A tryptophan near the end of a helix, with a leucine beside it and a tyrosine on the next helix, marks the site examined here. The target is a tyrosine-type recombinase/integrase from an unclassified Acaryochloris, possibly a single domain of it, and the binder is an 87-residue miniprotein. All structures and binding outcomes come from computation, and none has been measured.

Target sequence: MSRFSQTSDIPPVRLIEFGKEKSEPSPVPVKPAVVNLRSQRIEQFLTLKNLAANTRRNYERHLRQFSLWVNKDWHQITINDLKRYKTYLESGRQLKQGSVGAVLTALKSFFTWLEKAGYIEDNPGAAISIPVTP

Starting binder sequence: SNMTRKELQEFRMKNVKAQVSEHLSTPDGYITVSQLETFIEVLEDVLDDFENGNDEPDFKEEVIKYLKKAIKKLKKKLARVKKLAAQ

Folding the sequences together gives this model.
């Protein structure tokens, strides 16, 4: 079990006012967020996209499964990463084309949002071909 | 693609192990209850996939053992993080 410190390495934001003030943890946390940043982008996308509840849940699971599959920051993800994931969905999980399409749709939407929001410069999702359901 | 199913599952597990290590090594005050619950849920989906899958028996058993152990550790961390959030 590694040691941890809850407050000693992060300076809190303090409000200094008249009278007695008890110093409390900052309401705007100043934390290292390596794990949190990847997750935060997914949460931001889902919040801003204004999706119906069922669609939001499906998109969240699809995006978080992809995030687990590839261990990279969003700006580092390439078209080859997405192609390998598509192969994994088809051959590893043996999902039907409709299910693969749903996953790829969520990914394209997320990467398009990342590009429009300025978090990535090149959208690797632009080249993804979504299987057409007959 | 050119990767076999076993190679794809090995690639998957390499990245799963790295992310488990990241979550376990992140200090309890730097990860939220929601983030940890979501990560555990995704791992439980992976575990379910292997438990119901047709991977080679020795590989499958090794992965299932690893995932159960990792999830147990993460649930203990979740309990600590929940206690901190209640303060």

In the starting model, the binder's first helix runs past target Leu68, Trp69 and Tyr88, while its second helix meets target Arg61, Arg64, Gln65 and Leu68. Each round mutates the template, meaning the best design so far, and is compared with it.

In round 1, F11L reduces predicted target engagement. Binder Phe11, in the first helix, lies against target Trp69 and Arg84, whereas leucine reaches only Trp69. Binder Arg12 gains a hydrogen bond to target Gln65, but this apparently does not make up for losing the broad aromatic ring. Phe11 is retained.

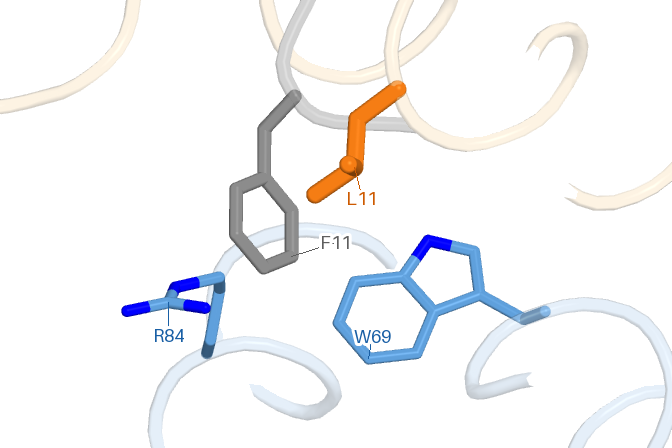
F11L beside target Trp69 and Arg84, with the old side chain in gray, the new one in orange and target residues in blue. These views use one predicted model apiece and draw its polar contacts as dashes; the text goes by what most predictions agree on, which may be fewer bonds.

In round 2, the model indicates that R12K/P27L greatly weakens the interface. Binder Arg12 rests against target Trp69 and Tyr88 and hydrogen-bonds to the latter, although it sits near the like charge of target Arg93. Binder Pro27 is a loop residue without steady target contact. The variant cannot be placed reliably, and the loss could stem from either the shorter lysine or a more flexible loop. Both mutations are dropped.

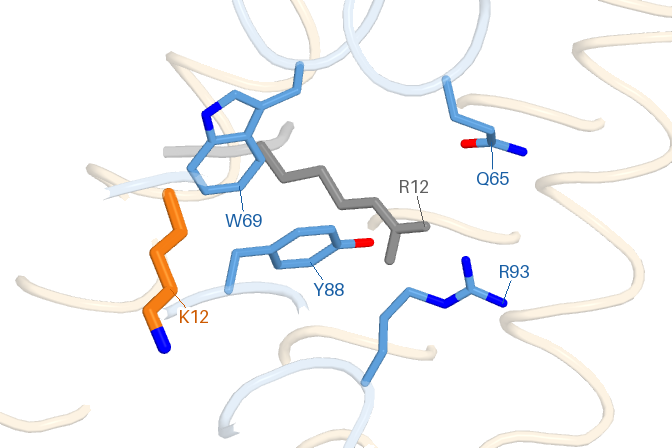
R12K, with the variant laid onto the template's pose, near target Gln65, Trp69, Tyr88 and Arg93.

The prediction for V16A in round 3 is that binding falls sharply. Binder Val16 touches target Leu68 from the first helix, and with alanine there the model finds no dependable binding position. A lone methyl group is probably too small to cover the leucine, so valine stays.

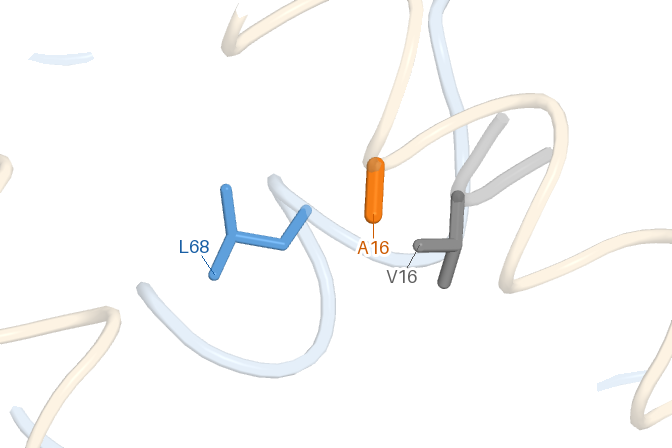
V16A next to target Leu68.

Round 4 introduces Q9E/F39Y, which lowers predicted affinity substantially. Binder Gln9 only grazes target Tyr88 and Gly92, while binder Phe39, in the second helix, contacts target Leu68. The variant's placement is uncertain. A new charge beside the tyrosine or a hydroxyl in the nonpolar patch could be responsible, and neither mutation is kept.

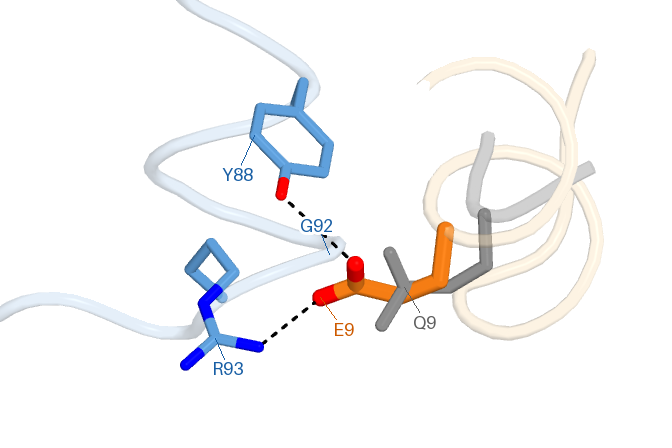
Q9E near target Tyr88, Gly92 and Arg93.

In round 5, F11M/E22Q is judged strongly detrimental to modelled binding. Like leucine, methionine at binder position 11 keeps target Trp69 but misses Arg84. Binder position 22 goes from brushing target Asn71 to lying against Val35, the pose shifts, and binder Met3 also loses target Arg84. The result fits a need for the ring at position 11, although E22Q may contribute. The template is unchanged.

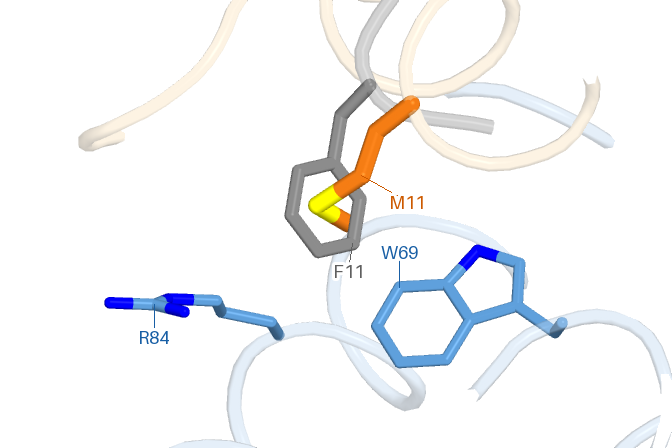
F11M beside target Trp69 and Arg84.

Once R5E/L8K is introduced in round 6, the design becomes a far weaker predicted binder. In the template, binder Arg5 hydrogen-bonds to the backbone of target Gly92, and binder Leu8 sits against target Thr87 and Tyr88. The variant adopts a different pose, in which Glu5 has no steady partner and Lys8 just skims target Asn71. Glutamate cannot donate arginine's hydrogen bond, and lysine puts charge into a hydrophobic contact, so either could displace the helix. The pair is discarded.

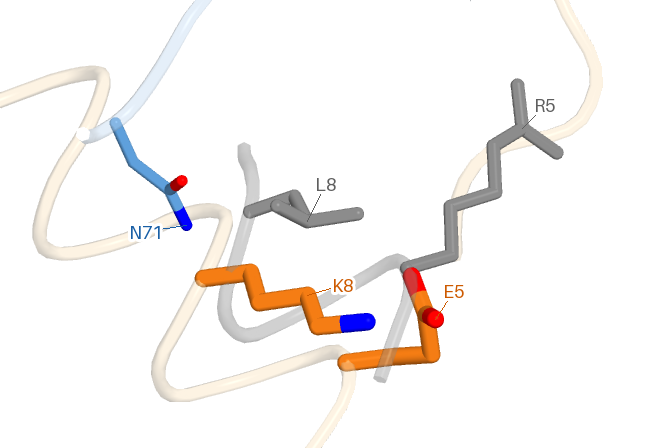
R5E/L8K near target Asn71, with the old binder laid onto the new pose.

The computed effect of T38L in round 7 is a large drop in target engagement. Binder Thr38, in the second helix, touches target Arg64, and leucine adds target Glu60. Binder Gln19 gains a hydrogen bond to target Asn71 and binder Glu22 a salt bridge to target Arg38, while binder Met3 loses target Arg84. These contacts do not explain so large a decline. Threonine is retained.

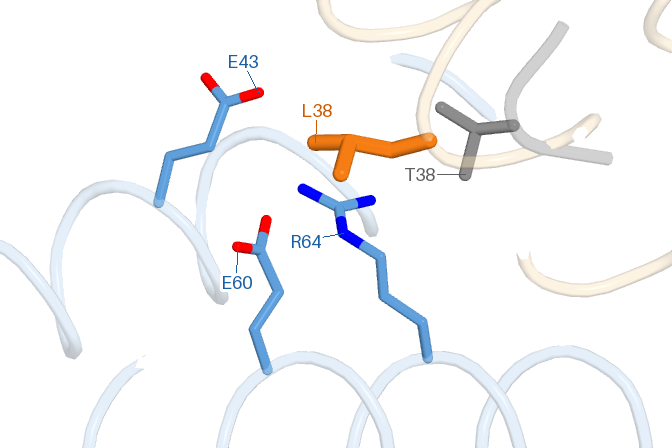
T38L among target Glu43, Glu60 and Arg64.

According to the model, L8V in round 8 severely weakens the interface. The contact of binder Leu8 with target Thr87 and Tyr88 gives way to a complex with no well-defined arrangement. Valine is still nonpolar but is shorter and less favorable in a helix, which suggests that leucine's shape matters as well as its hydrophobicity. Leu8 stays.

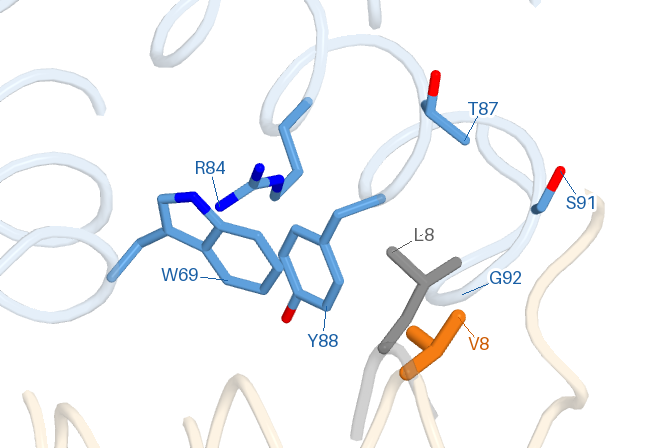
L8V, with the variant laid onto the template's pose, near target Trp69, Arg84, Thr87 and Tyr88.

For G29S in round 9, predicted binding is essentially flat. Binder Gly29, in the loop between the first two helices, has only marginal contact with target Lys31, and serine makes no steady contact. The position seems to contribute little to the interface, and the template keeps glycine.

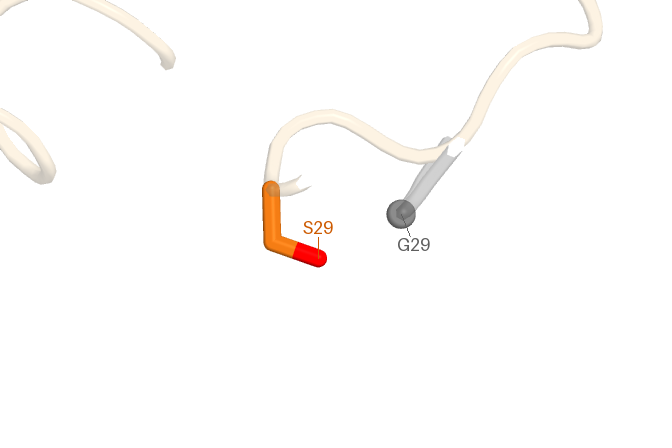
G29S, with no target residue close enough to be drawn.

In round 10, F11I lowers computed affinity by a wide margin. Binder Phe11 spans target Trp69 and Arg84, but the isoleucine variant cannot be positioned with confidence. Leucine, methionine and isoleucine all appear in poorer designs, suggesting that a flat aromatic face suits these two planar side chains better than an aliphatic group does. Phe11 again remains.

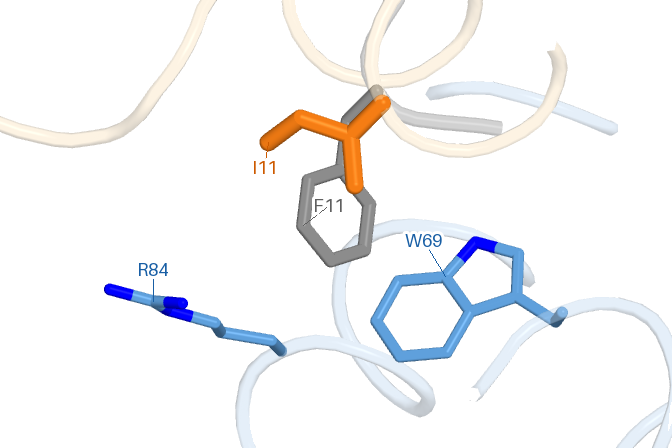
F11I beside target Trp69 and Arg84.

The M13I/Q19M variant of round 11 is predicted to be highly detrimental. Binder Met13 has no steady target contact, whereas binder Gln19 lies against target Leu68 and hydrogen-bonds to the backbone of target Ser67 and Leu68. No reliable complex emerges. Methionine lacks the amide needed for those bonds, a plausible cause, though M13I is not tested separately. Neither is carried forward.

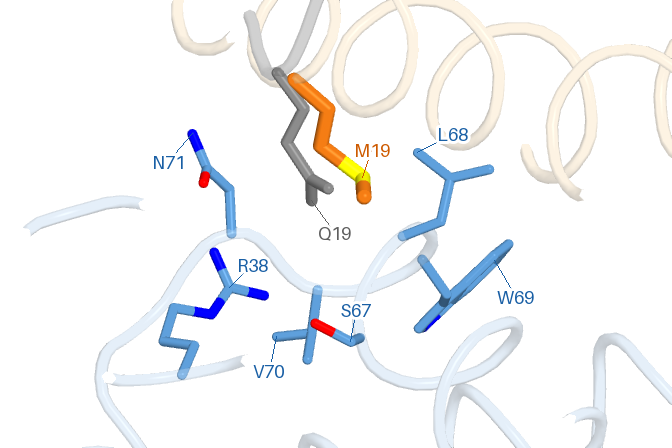
Q19M, with the variant laid onto the template's pose, near target Ser67, Leu68, Trp69 and Asn71.

With D49E in round 12, the design becomes a tighter predicted binder. Binder Asp49, in the second helix, scarcely reaches target Tyr88 and Arg93. Glutamate, longer by one methylene, hydrogen-bonds to Tyr88, lies along Arg93 and forms a salt bridge with it. The like-charge approach of binder Arg12 to target Arg93 also disappears. The extra reach apparently brings an existing charge to its partner, and this variant becomes the template.

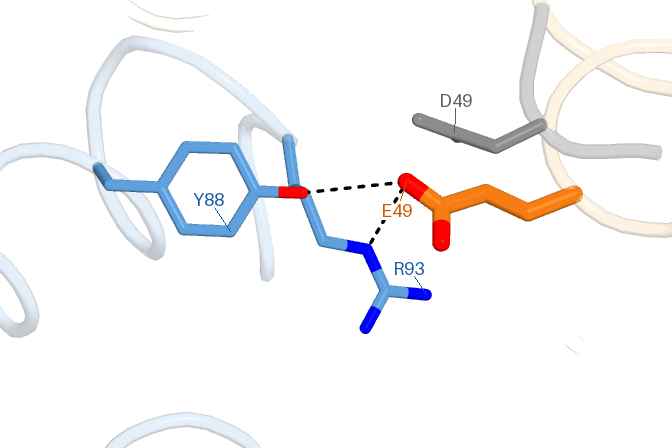
D49E next to target Tyr88 and Arg93.

In round 13, Q9R/Q19E greatly reduces modelled target engagement. In the current template, binder Gln19 hydrogen-bonds to the backbone of target Ser67, Leu68 and Val70, and also to Asn71, while binder Gln9 remains peripheral. The variant's binding position is unresolved. Glutamate cannot donate to the carbonyls at a helix end, and Arg9 may be repelled by target Arg93. The two effects cannot be separated, and both mutations are dropped.

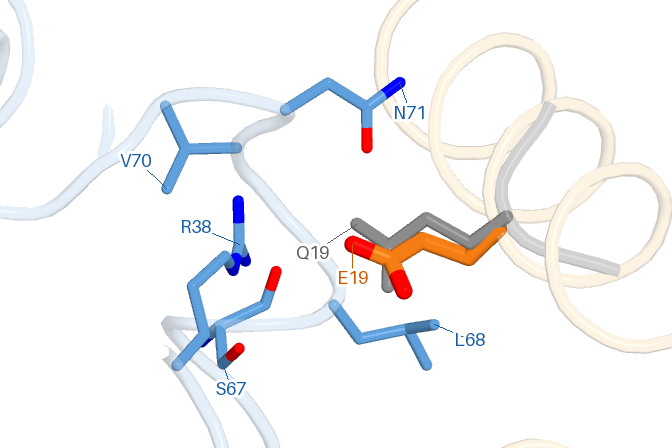
Q19E, with the variant laid onto the template's pose, near target Ser67, Leu68, Val70 and Asn71.

The model finds that R5A/L8K, in round 14, weakens the interface drastically. Binder Arg5 bonds to the backbone of target Gly92, and binder Leu8 now contacts target Thr87, Tyr88 and Ser91. Without them the binder has no credible placement. Lys8 is common to this round and round 6, but both also remove Arg5, so the cause is not isolated. The template keeps both residues.

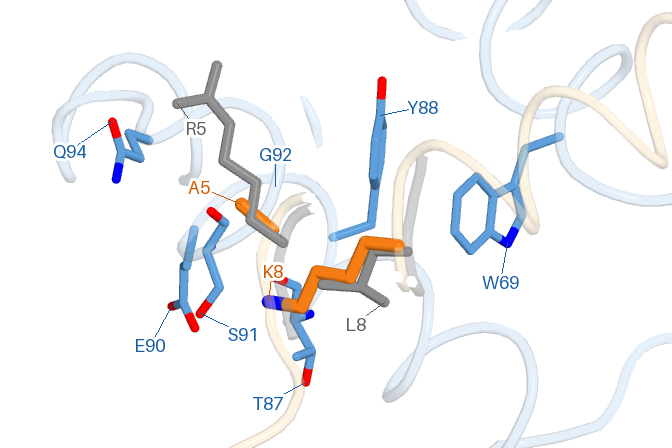
R5A/L8K, with the variant laid onto the template's pose, near target Thr87, Tyr88, Ser91 and Gly92.

The prediction for Q9M/V42T in round 15 is that binding rises. Where binder Gln9 only grazes target Tyr88 and Gly92, methionine settles against both. In the second helix, binder Thr42 preserves valine's contacts with target Arg64, Gln65 and Leu68 and adds a backbone-mediated hydrogen bond with Gln65. Better nonpolar coverage or the added polar contact could account for the gain, and both mutations enter the template.

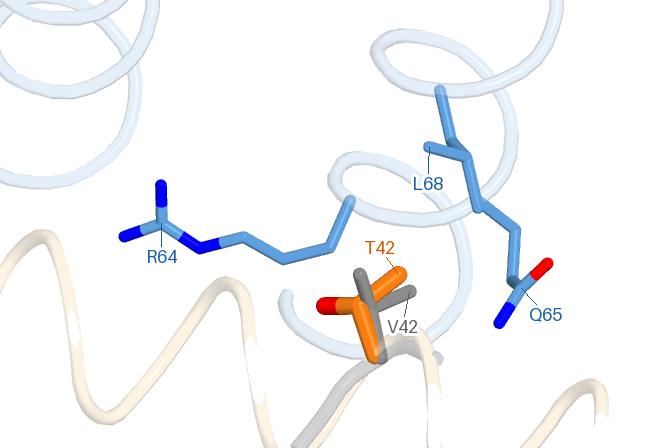
V42T among target Arg64, Gln65 and Leu68.

Round 16 introduces I31V/F39M, which lowers expected affinity. Binder Ile31, in the loop, lightly touches target Val35 and Asn36, and valine loses that contact. Binder Met39 still meets target Leu68, but binder Leu43 loses Leu68, binder Thr42 loses its packing against target Gln65, and binder Tyr30 loses a backbone hydrogen bond with target Asn36. The smaller side chains may support their neighbors less well. Neither is kept.

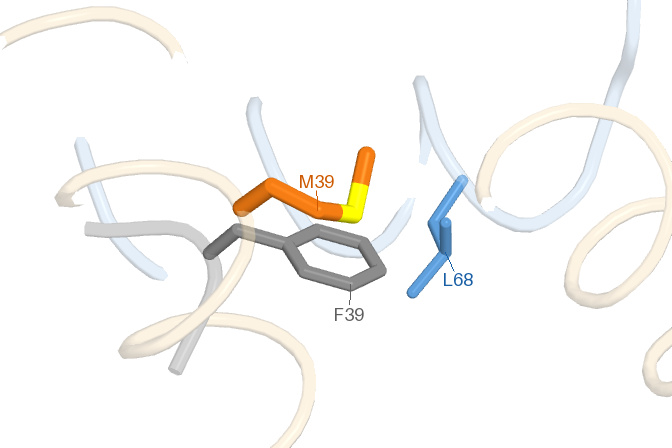
F39M next to target Leu68.

In round 17, H23T/E49D is judged detrimental to predicted binding. Binder His23, in the first helix, rests against target Val35, whereas threonine has no steady contact. Binder Asp49 keeps the salt bridge to target Arg93 but no longer lies along its side chain. This agrees with the preference for glutamate in round 12, although H23T may share the cost. The template stands.

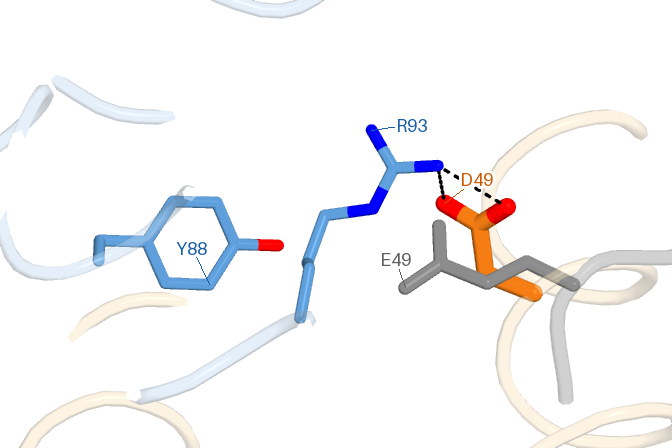
E49D next to target Tyr88 and Arg93.

Once S1D/R12M is introduced in round 18, the design is modelled as a tighter binder. Binder Ser1 has no steady partner, but aspartate forms a salt bridge with target Arg84. Binder Met12 gives up arginine's hydrogen bonds to target Gln65 and Tyr88 while staying against Trp69 and Tyr88. The pose shifts, bringing binder Asp45 against target Arg61 and binder Val46 against target Gln65. There are costs: binder Glu41 nears target Glu60, binder Asn15 loses its packing against target Trp69, and binder Gln19 and Tyr30 lose hydrogen bonds to target Ser67 and Asn36, respectively. Both mutations make the binder less positive, which may suit this arginine-rich surface, and they join the template together.

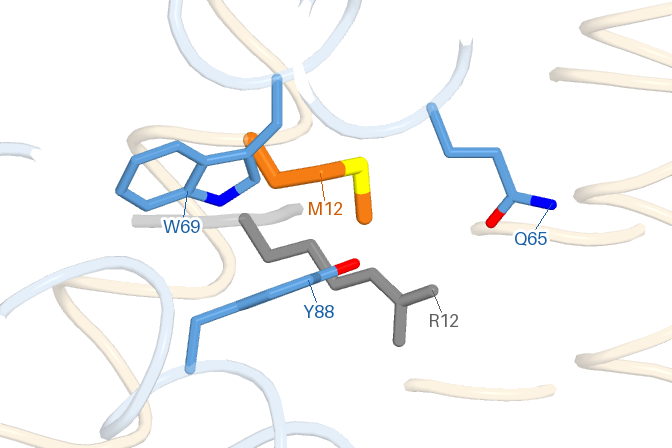
R12M among target Gln65, Trp69 and Tyr88.

In round 19, T42S reduces predicted target engagement. Binder Ser42 makes a backbone-mediated hydrogen bond with target Gln65 but loses threonine's packing against target Arg64, Gln65 and Leu68. Binder Asp45 loses target Arg61, and binder Val46 and Glu49 lose their contacts with target Gln65. The branched shape shared by threonine and valine probably helps seat the second helix, so Thr42 is retained.

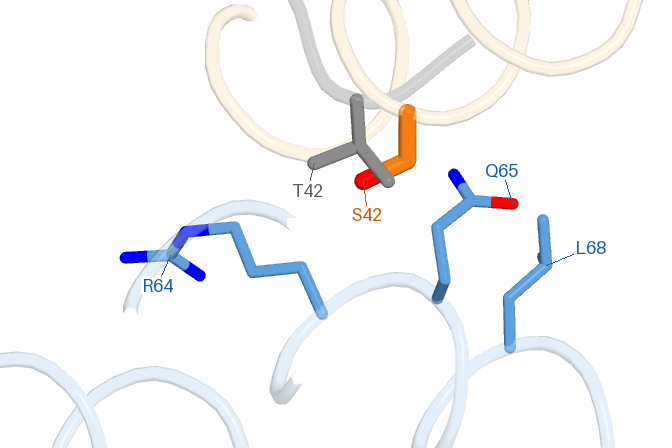
T42S among target Arg64, Gln65 and Leu68.

The best design overall is the round 18 template, which carries S1D/Q9M/R12M/V42T/D49E. It is predicted to bind far better than the starting design, and its interface is modelled with confidence.

Final binder sequence: DNMTRKELMEFMMKNVKAQVSEHLSTPDGYITVSQLETFIETLEDVLDEFENGNDEPDFKEEVIKYLKKAIKKLKKKLARVKKLAAQ

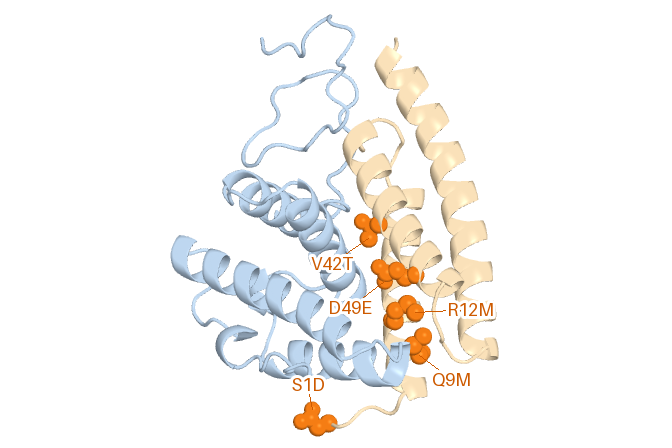
The whole final complex, with the target in pale blue, the binder in pale orange and side chains that differ from the start as orange spheres.

For this target, the predictions favor a well-fitted hydrophobic face on the binder's first helix. Leucine at binder position 8 meets target Thr87 and Tyr88, phenylalanine at 11 meets target Trp69, and valine at 16 covers target Leu68, which binder Phe39 and Leu43 also contact from the second helix. Methionines at binder positions 9 and 12 extend this face over target Tyr88, though each is supported only as part of a pair. Binder position 42 is best served by a small branched residue against target Arg64, Gln65 and Leu68.

Around this core, the models favor hydrogen-bond donors toward the target backbone, with binder Arg5 at target Ser91 and Gly92 and binder Gln19 at target Leu68. They also favor acids that reach the target's arginines, most clearly glutamate at binder position 49 for target Arg93 and, less certainly, aspartate at position 1 for target Arg84. The changes they disfavor are shortening binder residue 8, 16 or 42, replacing the ring at 11 with an aliphatic side chain, and putting leucine at 38. On evidence from paired mutations only, they also argue against lysine at 8, removing the donors at 5 and 19, and replacing Phe39.